The target, a MIP18 family-like domain-containing protein: MAEDTTPIVSDAEKQEKVLNALQAVLDPEIGLSVIDLDLIREVVFANEEAEVKMVLTTPFCPYGPMLINQIQSVSEQAAEMPVKVTVLPDKWEAPPWLR

The starting antibody Fv: VH: QITLKESGPTLVKPTQTLTLTCTFSGFSLATEYGSDSWIRQPPGKALEWLASILAADEKDYNPSLKSRLTVTKDTSKNQVVLTMTNMDPVDTATYYCARHQHDPSVYWGQGTLVTVSS VL: DIQMTQSPSSLSTSVGDRVTITCRASQDIDSWFAWYQQKPGKAPKLLIYDASSLLSGVASRFSGSGSGTDFTFTISSLQPEDVATYFCQQVKTDHLTFGQGTKLEIK

Backbone model:
């Protein structure tokens, strides 16, 4: 029986799928896409797992866990692999166009 | 300076509907992002979260009270409104509105005592 | 839902004493946790967020520690103005649950 060969989806293609899917995820306190708010800082792939690195808009966010869980779930569906979400300690600064 | 003020009746009879309004000053709900919550505290007892309204008008309710609660936002009046149906003497409490914005602070109103009595 | 249990329910001690209040969550909430101070007739005031981060303007005698299920609030040297009820809060879930409070008094 010949081994099935499937086209390898590059990390860049997987990243694009994840970022496109995350367009629909809204920050619960601002109500805008996490992508438009620049909350998603990096998507990396290693060992059949992805890591999404993000920031929160405020250091005390009572809806932070809900947002993190939604980002994880949406990213896992888009990447078709386990995803770990890491919240960076970086302070978020609102983009200039947010008025 | 951001301030919140609760207003509404201070005395309600059992079975009546309570309507409380939180009025915001020092910023505009139409332009400033954040989330708003209603929390109550029976005399001498713990704080109990009732409802929240988020930036995308998503609403979240305490499951044990959900059938009795409605929260709405009116950005033109700079207000958030709580409605609680079928009031009972056990609902006697100080009712607070609170707001989270872009900083770690939580802004609270002064609270309004609502007594439910015949 | 997550239950938050504080201990003790009340505490009476002397000015200058170290005060310790604990809060236990019924399940793991990491550090999604806050401490509030409430004086009679006033709204709660946030003191500590993320379990251990002091809010700007809060006196350095206040501190918090812990993660997971067990959290501790400490006043290193009690002052007369610290007479209040102290509440913990979990923010791991959208059901924002508070502890029952600890009433702190001076002897």
């Amino acid at each position: 029986m010949a081994e099935d060969t499937t086209p390898i989806v590059s990390d860049a293609e997987k990243q694009e799928k994840v970022l496109n899917a995350l367009q629909a995820v809204l920050d619960p306190e601002i109500g805008l896409s996490v992508i438009d708010l620049d909350l998603i800082r990096e998507v990396v792939f290693a060992n059949e797992e992805a890591e999404v690195k993000m920031v929160l808009t405020t250091p005390f966010c009572p809806y932070g866990p809900m947002l993190i869980n939604q980002i994880q779930s949406v990213s896992e569906q888009a990447a078709e692999m386990p995803v770990k979400v890491t919240v960076l300690p970086d302070k978020w600064e609102a983009p200039p166009w947010l008025r | 300076q951001i301030t919140l003020k609760e207003s509404g009746p201070t005395l309600v009879k059992p079975t009546q509907t309570l309507t409380l309004t939180c009025t915001f000053s020092g910023f505009s709900l139409a332009t400033e992002y954040g989330s708003d919550s209603w929390i109550r505290q029976p005399p001498g007892k713990a704080l109990e979260w009732l409802a929240s309204i988020l930036a995308a008008d998503e609403k979240d309710y305490n499951p044990s009270l959900k059938s009795r609660l409605t929260v709405t936002k009116d950005t033109s009046k700079n207000q958030v409104v709580l409605t609680m149906t079928n009031m009972d003497p056990v609902d006697t409490a100080t009712y607070y509105c609170a707001r989270h914005q872009h900083d770690p602070s939580v802004y609270w109103g002064q609270g309004t005592l609502v007594t439910v009595s015949s | 839902d997550i239950q938050m249990t504080q201990s003790p329910s009340s505490l009476s001690t002397s000015v200058g004493d170290r005060v310790t209040i604990t809060c236990r969550a019924s399940q793991d909430i990491d550090s999604w946790f806050a401490w509030y101070q409430q004086k009679p007739g006033k709204a709660p005031k946030l003191l500590i967020y993320d379990a251990s981060s002091l809010l700007s303007g809060v006196a350095s005698r206040f501190s918090g520690s812990g993660s997971g299920t067990d959290f501790t609030f400490t006043i290193s040297s009690l002052q007369p103005e610290d007479v209040a009820t102290y509440f913990c809060q979990q923010v791991k879930t959208d059901h924002l649950t508070f502890g029952q409070g600890t009433k702190l008094e001076i002897k």

The site was built mainly from two target loops, one carrying P28, E29 and I30, the other running from T58 through P59, F60, C61 and P62 to Y63. Helical residues, including P65, M66, I68 and L98, bordered them. The heavy chain (HC) reached both loops, while the light chain (LC) covered the second loop and the helix after it.

Binder residues are marked HC or LC, unmarked residues are the target's, and numbering is sequential along each chain. All structures and binding changes were computed rather than measured.

## Mutant 1: HC 33, HC 34 and LC 91

With HC Y33→T/HC G34→S/LC V91→T, the Fv was predicted to bind far more loosely than the start, which remained the working design. HC Y33 had rested on I30 and L98, HC G34 had made a main-chain hydrogen bond with E29, and LC V91 had touched F60 and P62. The mutant gave no reliable pose, so what these small polar residues disturbed was unclear.

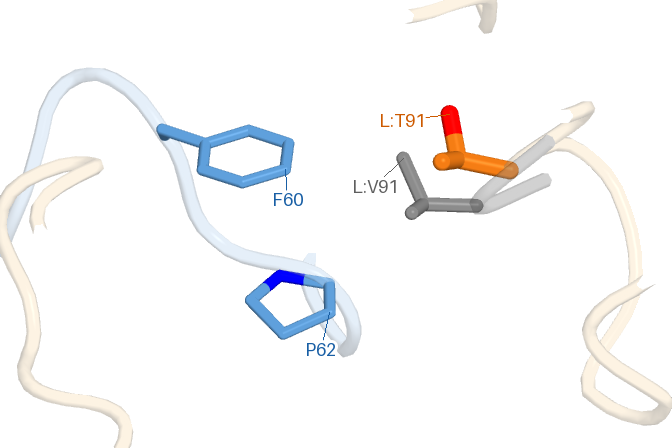
LC V91→T overlaid on the earlier pose, with the old side chain gray, the new one orange, and target F60 and P62 blue. Each close-up shows one of several predicted models, with close polar atoms joined by dashes; the text goes by what most predictions agree on, which may be fewer bonds.

## Mutant 2: HC 55

Applied to the working design, HC A55→T disfavored binding in the model. This CDR-H2 alanine had lain against E29 and I30, its backbone hydrogen-bonded to that of P28. The new complex was uncertain, but a branched side chain may not have fitted where the backbones came so close.

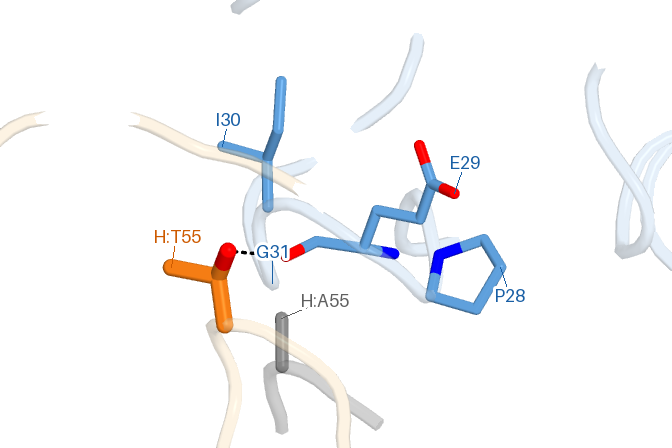
HC A55→T beside target P28, E29 and I30.

## Mutant 3: HC 33

When the binder carried HC Y33→T, its predicted affinity held about steady, and the swap was not kept. Threonine still touched I30 but gave up L98, and it hydrogen-bonded to the E29 backbone. Elsewhere, HC H102 lost its backbone hydrogen bond to T58. The new polar contact plausibly offset the losses.

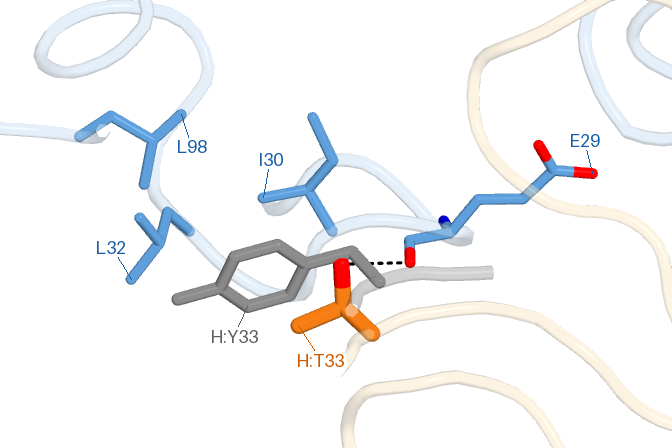
HC Y33→T with target E29, I30 and L98.

## Mutant 4: LC 32

LC W32→S severely impaired computed binding. The CDR-L1 tryptophan had spread across G64, P65 and I68 on the helix. The mutant could not be placed reliably, but serine presumably left that surface uncovered: a patch of glycine and proline suits a broad, flat ring.

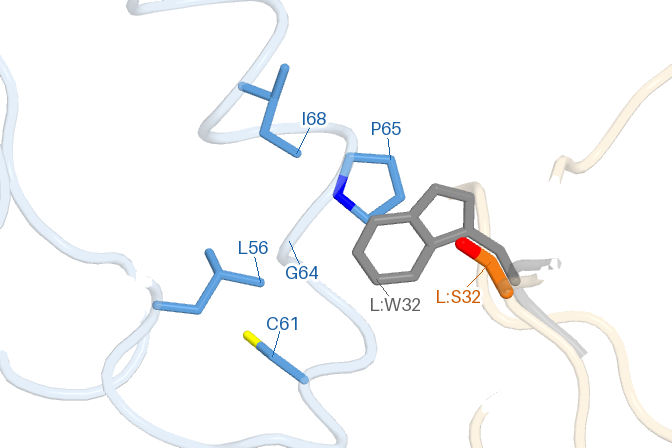
LC W32→S overlaid on the earlier pose near target G64, P65 and I68.

## Mutant 5: HC 52

The HC S52→M mutant was expected to bind less avidly than the working design. The CDR-H2 serine had hydrogen-bonded to Y63. Methionine is longer and has no hydroxyl, so either crowding or the missing bond could have been responsible, and there was no dependable structure to distinguish them.

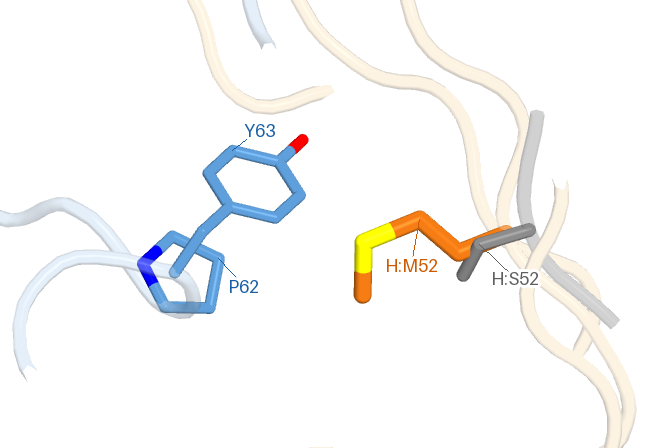
HC S52→M beside target P62 and Y63.

## Mutant 6: LC 49

LC Y49→W, compared with the working design, produced looser predicted binding. Although a framework residue, this tyrosine had lain directly on P59 and F60. The new arrangement was unresolved, but the larger indole may have fitted poorly among the side chains surrounding F60.

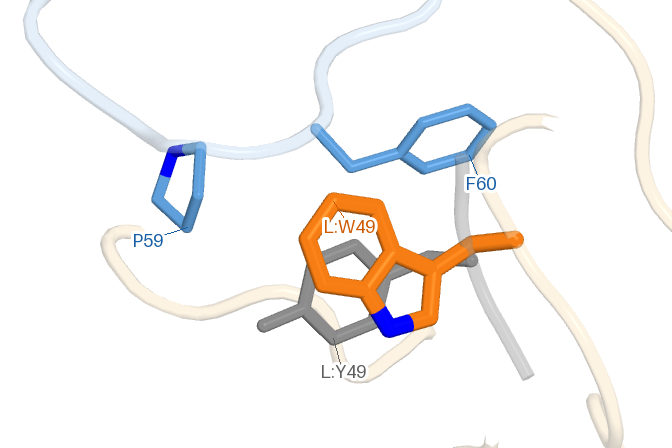
LC Y49→W with target P59 and F60.

## Mutant 7: HC 54

With HC L54→V, the Fv was modelled as binding far more loosely. The CDR-H2 leucine had bridged the two target loops by touching both P28 and Y63. No trustworthy pose emerged, but valine, shorter and branched nearer the backbone, probably could not span that gap despite being hydrophobic.

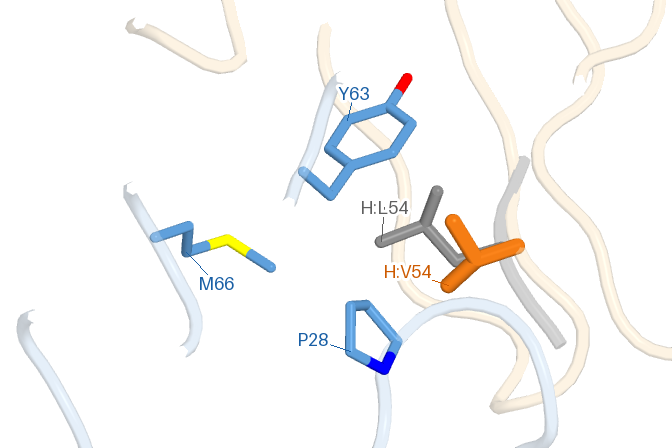
HC L54→V overlaid on the earlier pose near target P28, Y63 and M66.

## Mutant 8: HC 34, 102 and 104

Applied together, HC G34→V/HC H102→A/HC P104→E strongly disfavored predicted binding. In CDR-H3, HC H102 had contacted I30 and made a backbone hydrogen bond to T58, while HC P104 had sat on P59. The swaps added bulk beside E29, trimmed the histidine and put a charge near a nonpolar ring. Any could have hurt, and the complex was too uncertain to read.

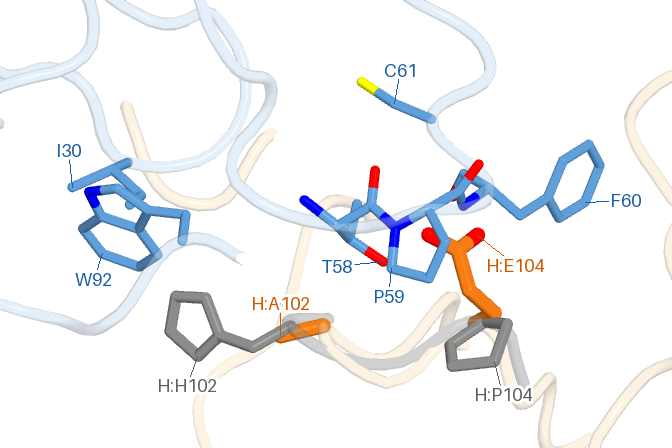
HC P104→E/HC H102→A overlaid on the earlier pose near target I30, T58, P59 and F60.

## Mutant 9: HC 54, LC 32 and LC 89

Once the binder carried HC L54→Y/LC W32→I/LC Q89→L, its computed affinity fell sharply, and no convincing pose remained. LC Q89 had only grazed F60. The bridge from P28 to Y63 and the ring over the helix seemed likelier sources of the loss, given the earlier single swaps, though neither was isolated here.

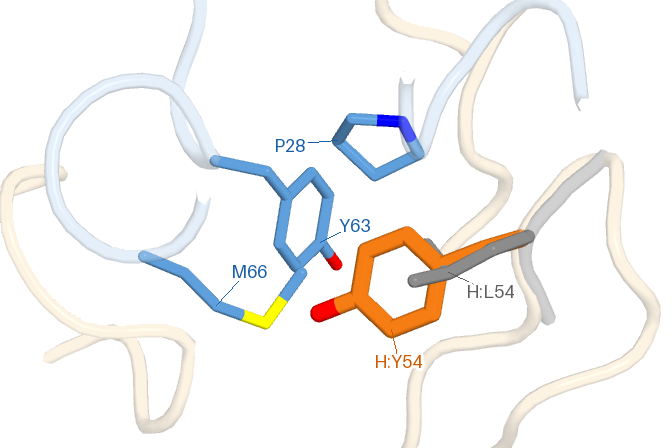
HC L54→Y overlaid on the earlier pose near target P28, Y63 and M66.

## Mutant 10: HC 100, HC 106 and LC 49

HC H100→W/HC V106→A/LC Y49→L greatly impaired modelled binding. All three original residues had lined the pocket for F60, with HC H100 also touching P62. Enlarging one wall while shrinking others probably spoiled its shape, although the mutant's contacts could not be established.

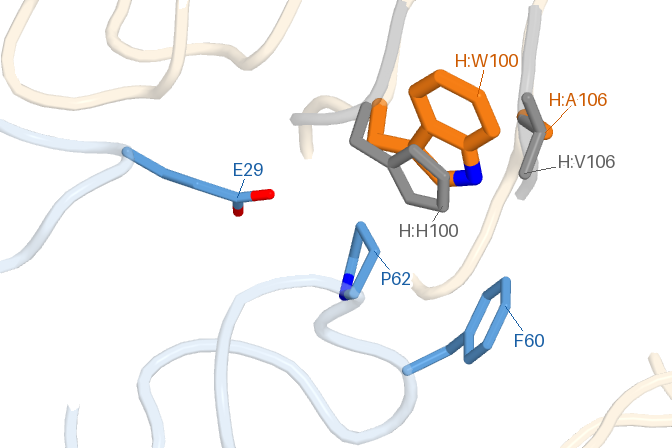
HC H100→W/HC V106→A overlaid on the earlier pose near target E29, F60 and P62.

## Mutant 11: HC 33

The HC Y33→L mutant was predicted to bind less avidly than the working design, and its placement was uncertain. Since threonine had been tolerated, smaller size alone was no explanation. Perhaps leucine offered neither the ring's fit against I30 and L98 nor threonine's compensating hydrogen bond.

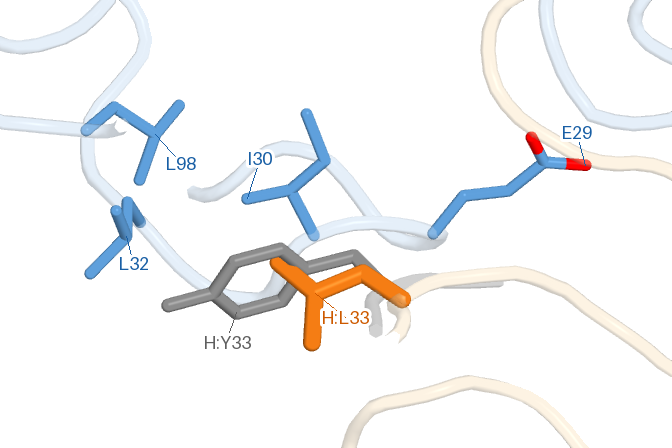
HC Y33→L with target E29, I30 and L98.

## Mutant 12: HC 34, 56 and 102

HC G34→H/HC A56→V/HC H102→Q produced far looser computed binding than the working design. HC A56 had merely brushed L26 and G31, whereas the glycine and histidine had engaged E29, I30 and T58. A ring in place of glycine might have crowded E29, but with combined swaps and no reliable structure, that remained a guess.

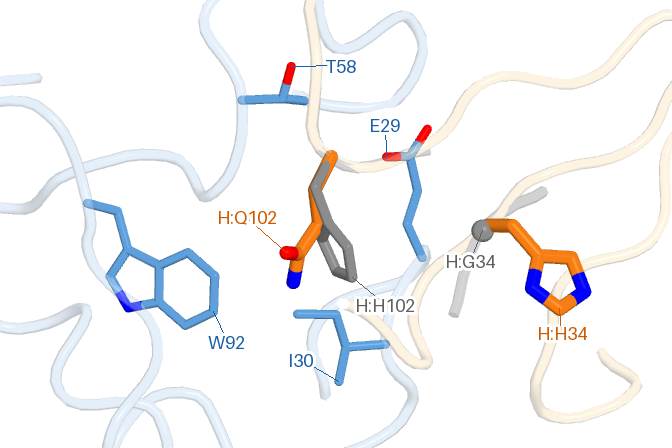
HC H102→Q/HC G34→H overlaid on the earlier pose near target E29, I30 and T58.

## Mutant 13: LC 91

With LC V91→Y, the Fv was predicted to bind more tightly, and this became the working design. The CDR-L3 tyrosine kept valine's contacts with F60 and P62 and also reached C61. HC H102 picked up target W92, while HC D103 lost its backbone hydrogen bond to T58 and LC A34 left F60. Broader coverage of the loop by the ring apparently outweighed those losses.

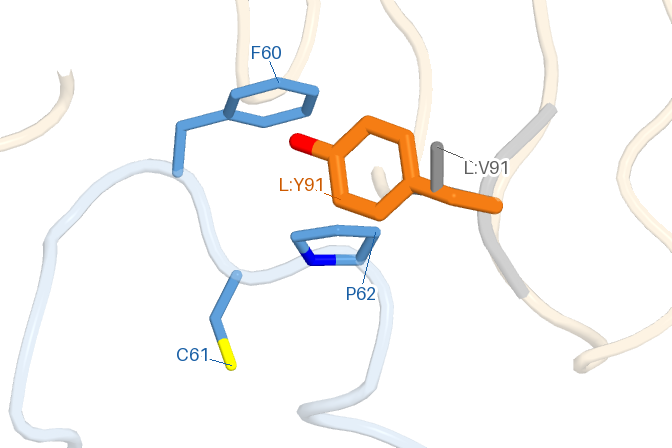
LC V91→Y against target F60, C61 and P62.

## Mutant 14: HC 102

Applied to the new working design, HC H102→L favored binding in the model and was carried forward. The histidine had by then been touching target W92 and hydrogen-bonding to the T57 backbone. Leucine instead nestled against E29, I30 and T58, with a backbone hydrogen bond to T58, suggesting that an aliphatic group better filled the space between the loops. HC S35 gained a backbone hydrogen bond to E29 and contact with Y63, though LC Y91 slipped off C61.

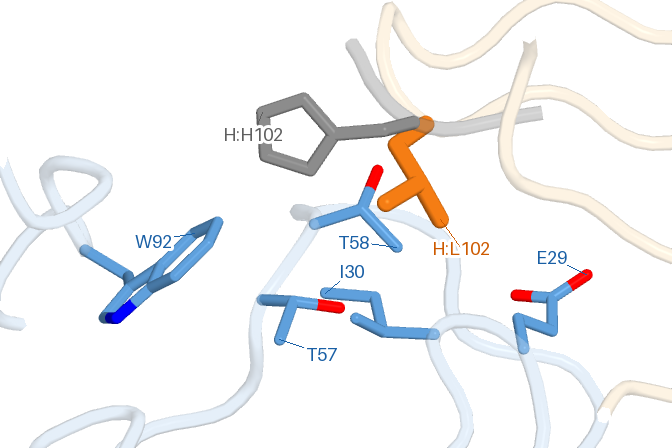
HC H102→L among target E29, I30, T57, T58 and W92.

## Mutant 15: HC 55

When the binder carried HC A55→L, its predicted affinity fell steeply. Leucine retained contact with I30 but lost both E29 and the main-chain hydrogen bond to P28. HC H100 also parted from E29. As with threonine, the likely problem was bulk, pushing the target loop away from CDR-H2.

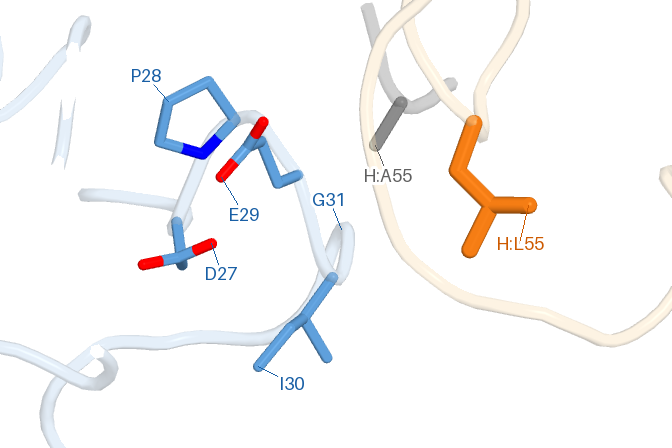
HC A55→L beside target P28, E29 and I30.

## Mutant 16: HC 33, HC 60 and LC 94

HC Y33→F/HC D60→H/LC D94→T improved computed binding, and all three swaps entered the working design. Phenylalanine kept the contacts with I30 and L98, and HC H60, like the aspartate, only skimmed M66. LC T94 settled against M66, where its predecessor had made no steady contact. LC Y91 regained C61, while HC S35 and HC H100 lost packing against E29. Removing acidic groups near a methionine may have helped, but no single swap could be credited.

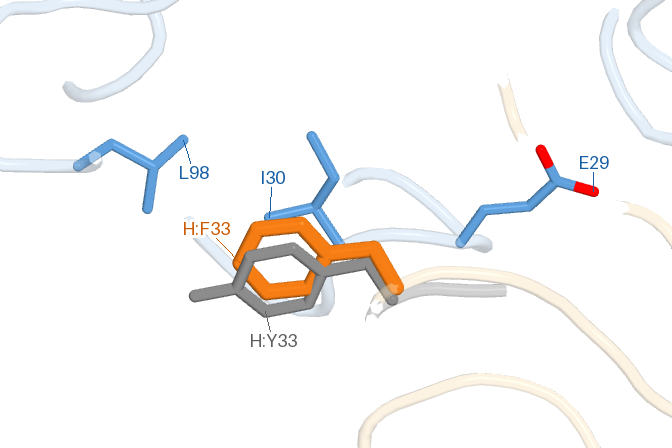
HC Y33→F with target E29, I30 and L98.

## Mutant 17: HC 34, HC 100 and LC 49

The HC G34→A/HC H100→Y/LC Y49→H mutant was expected to bind far less avidly than the working design. Alanine preserved the main-chain bond with E29, and LC H49 still met P59 and F60. HC Y100 touched F60 and P62 but lacked histidine's hydrogen bond to the F60 backbone. HC L102 also lost E29, and HC P104 lost F60. These modest shifts only partly explained so large a drop.

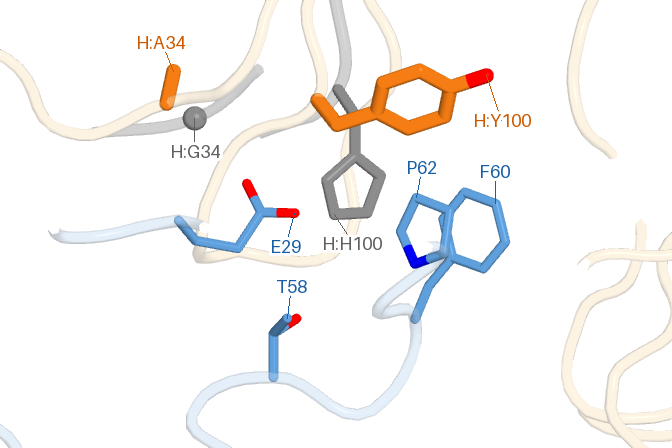
HC H100→Y/HC G34→A near target E29, F60 and P62.

## Mutant 18: HC 104

HC P104→I, compared with the working design, produced roughly equivalent predicted binding and was not adopted. Isoleucine held P59 but released F60, and LC Y91 lost C61. Meanwhile HC S35 and HC H100 recovered their packing against E29, which may have balanced the losses.

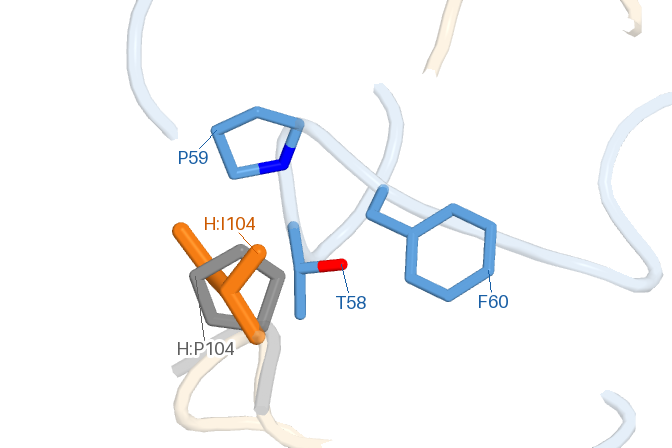
HC P104→I beside target T58, P59 and F60.

## What the predictions favored

The best design carried HC Y33→F/HC D60→H/HC H102→L/LC V91→Y/LC D94→T. It was predicted to bind far better than the start, with a confidently modelled interface.

Its sequence: VH: QITLKESGPTLVKPTQTLTLTCTFSGFSLATEFGSDSWIRQPPGKALEWLASILAADEKHYNPSLKSRLTVTKDTSKNQVVLTMTNMDPVDTATYYCARHQLDPSVYWGQGTLVTVSS VL: DIQMTQSPSSLSTSVGDRVTITCRASQDIDSWFAWYQQKPGKAPKLLIYDASSLLSGVASRFSGSGSGTDFTFTISSLQPEDVATYFCQQYKTTHLTFGQGTKLEIK

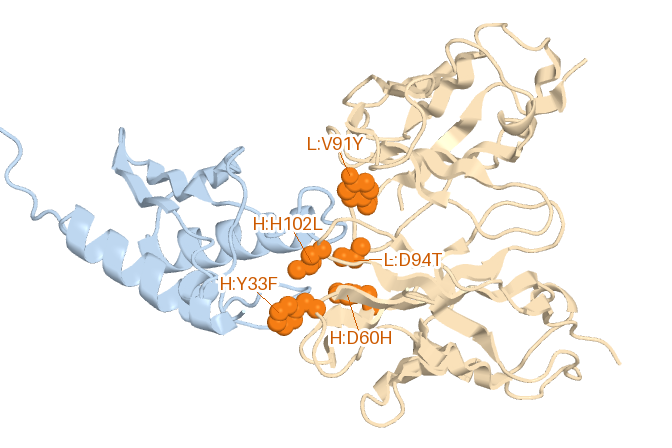
The whole final complex, with the target pale blue, the binder pale orange and side chains that differ from the start as orange spheres.

The predictions favored a close, largely nonpolar enclosure around P59, F60 and P62, formed by tyrosines at LC 49 and LC 91 together with LC L46, HC V106 and HC H100, which also bonded to the F60 backbone. Proline or isoleucine served at HC 104. Leucines at HC 54 and HC 102 bridged the two loops, and tryptophan at LC 32 covered the helix.

Along P28 to I30, the model preferred small residues that let the backbones pair: alanine at HC 55 and probably glycine at HC 34, though the latter was only ever swapped in combination. Serines at HC 35 and HC 52 supplied hydrogen bonds to E29 and Y63. HC 33 accepted an aromatic ring or threonine, while HC H60 and LC T94 were supported only as a set with HC F33.

The swaps to avoid, by these predictions, were added bulk at HC 55, methionine at HC 52, tryptophan at LC 49, leucine at HC 33, and shorter side chains at HC 54 or LC 32. Hydrophobicity appeared to help only where the shape fitted and the target's loops could stay close.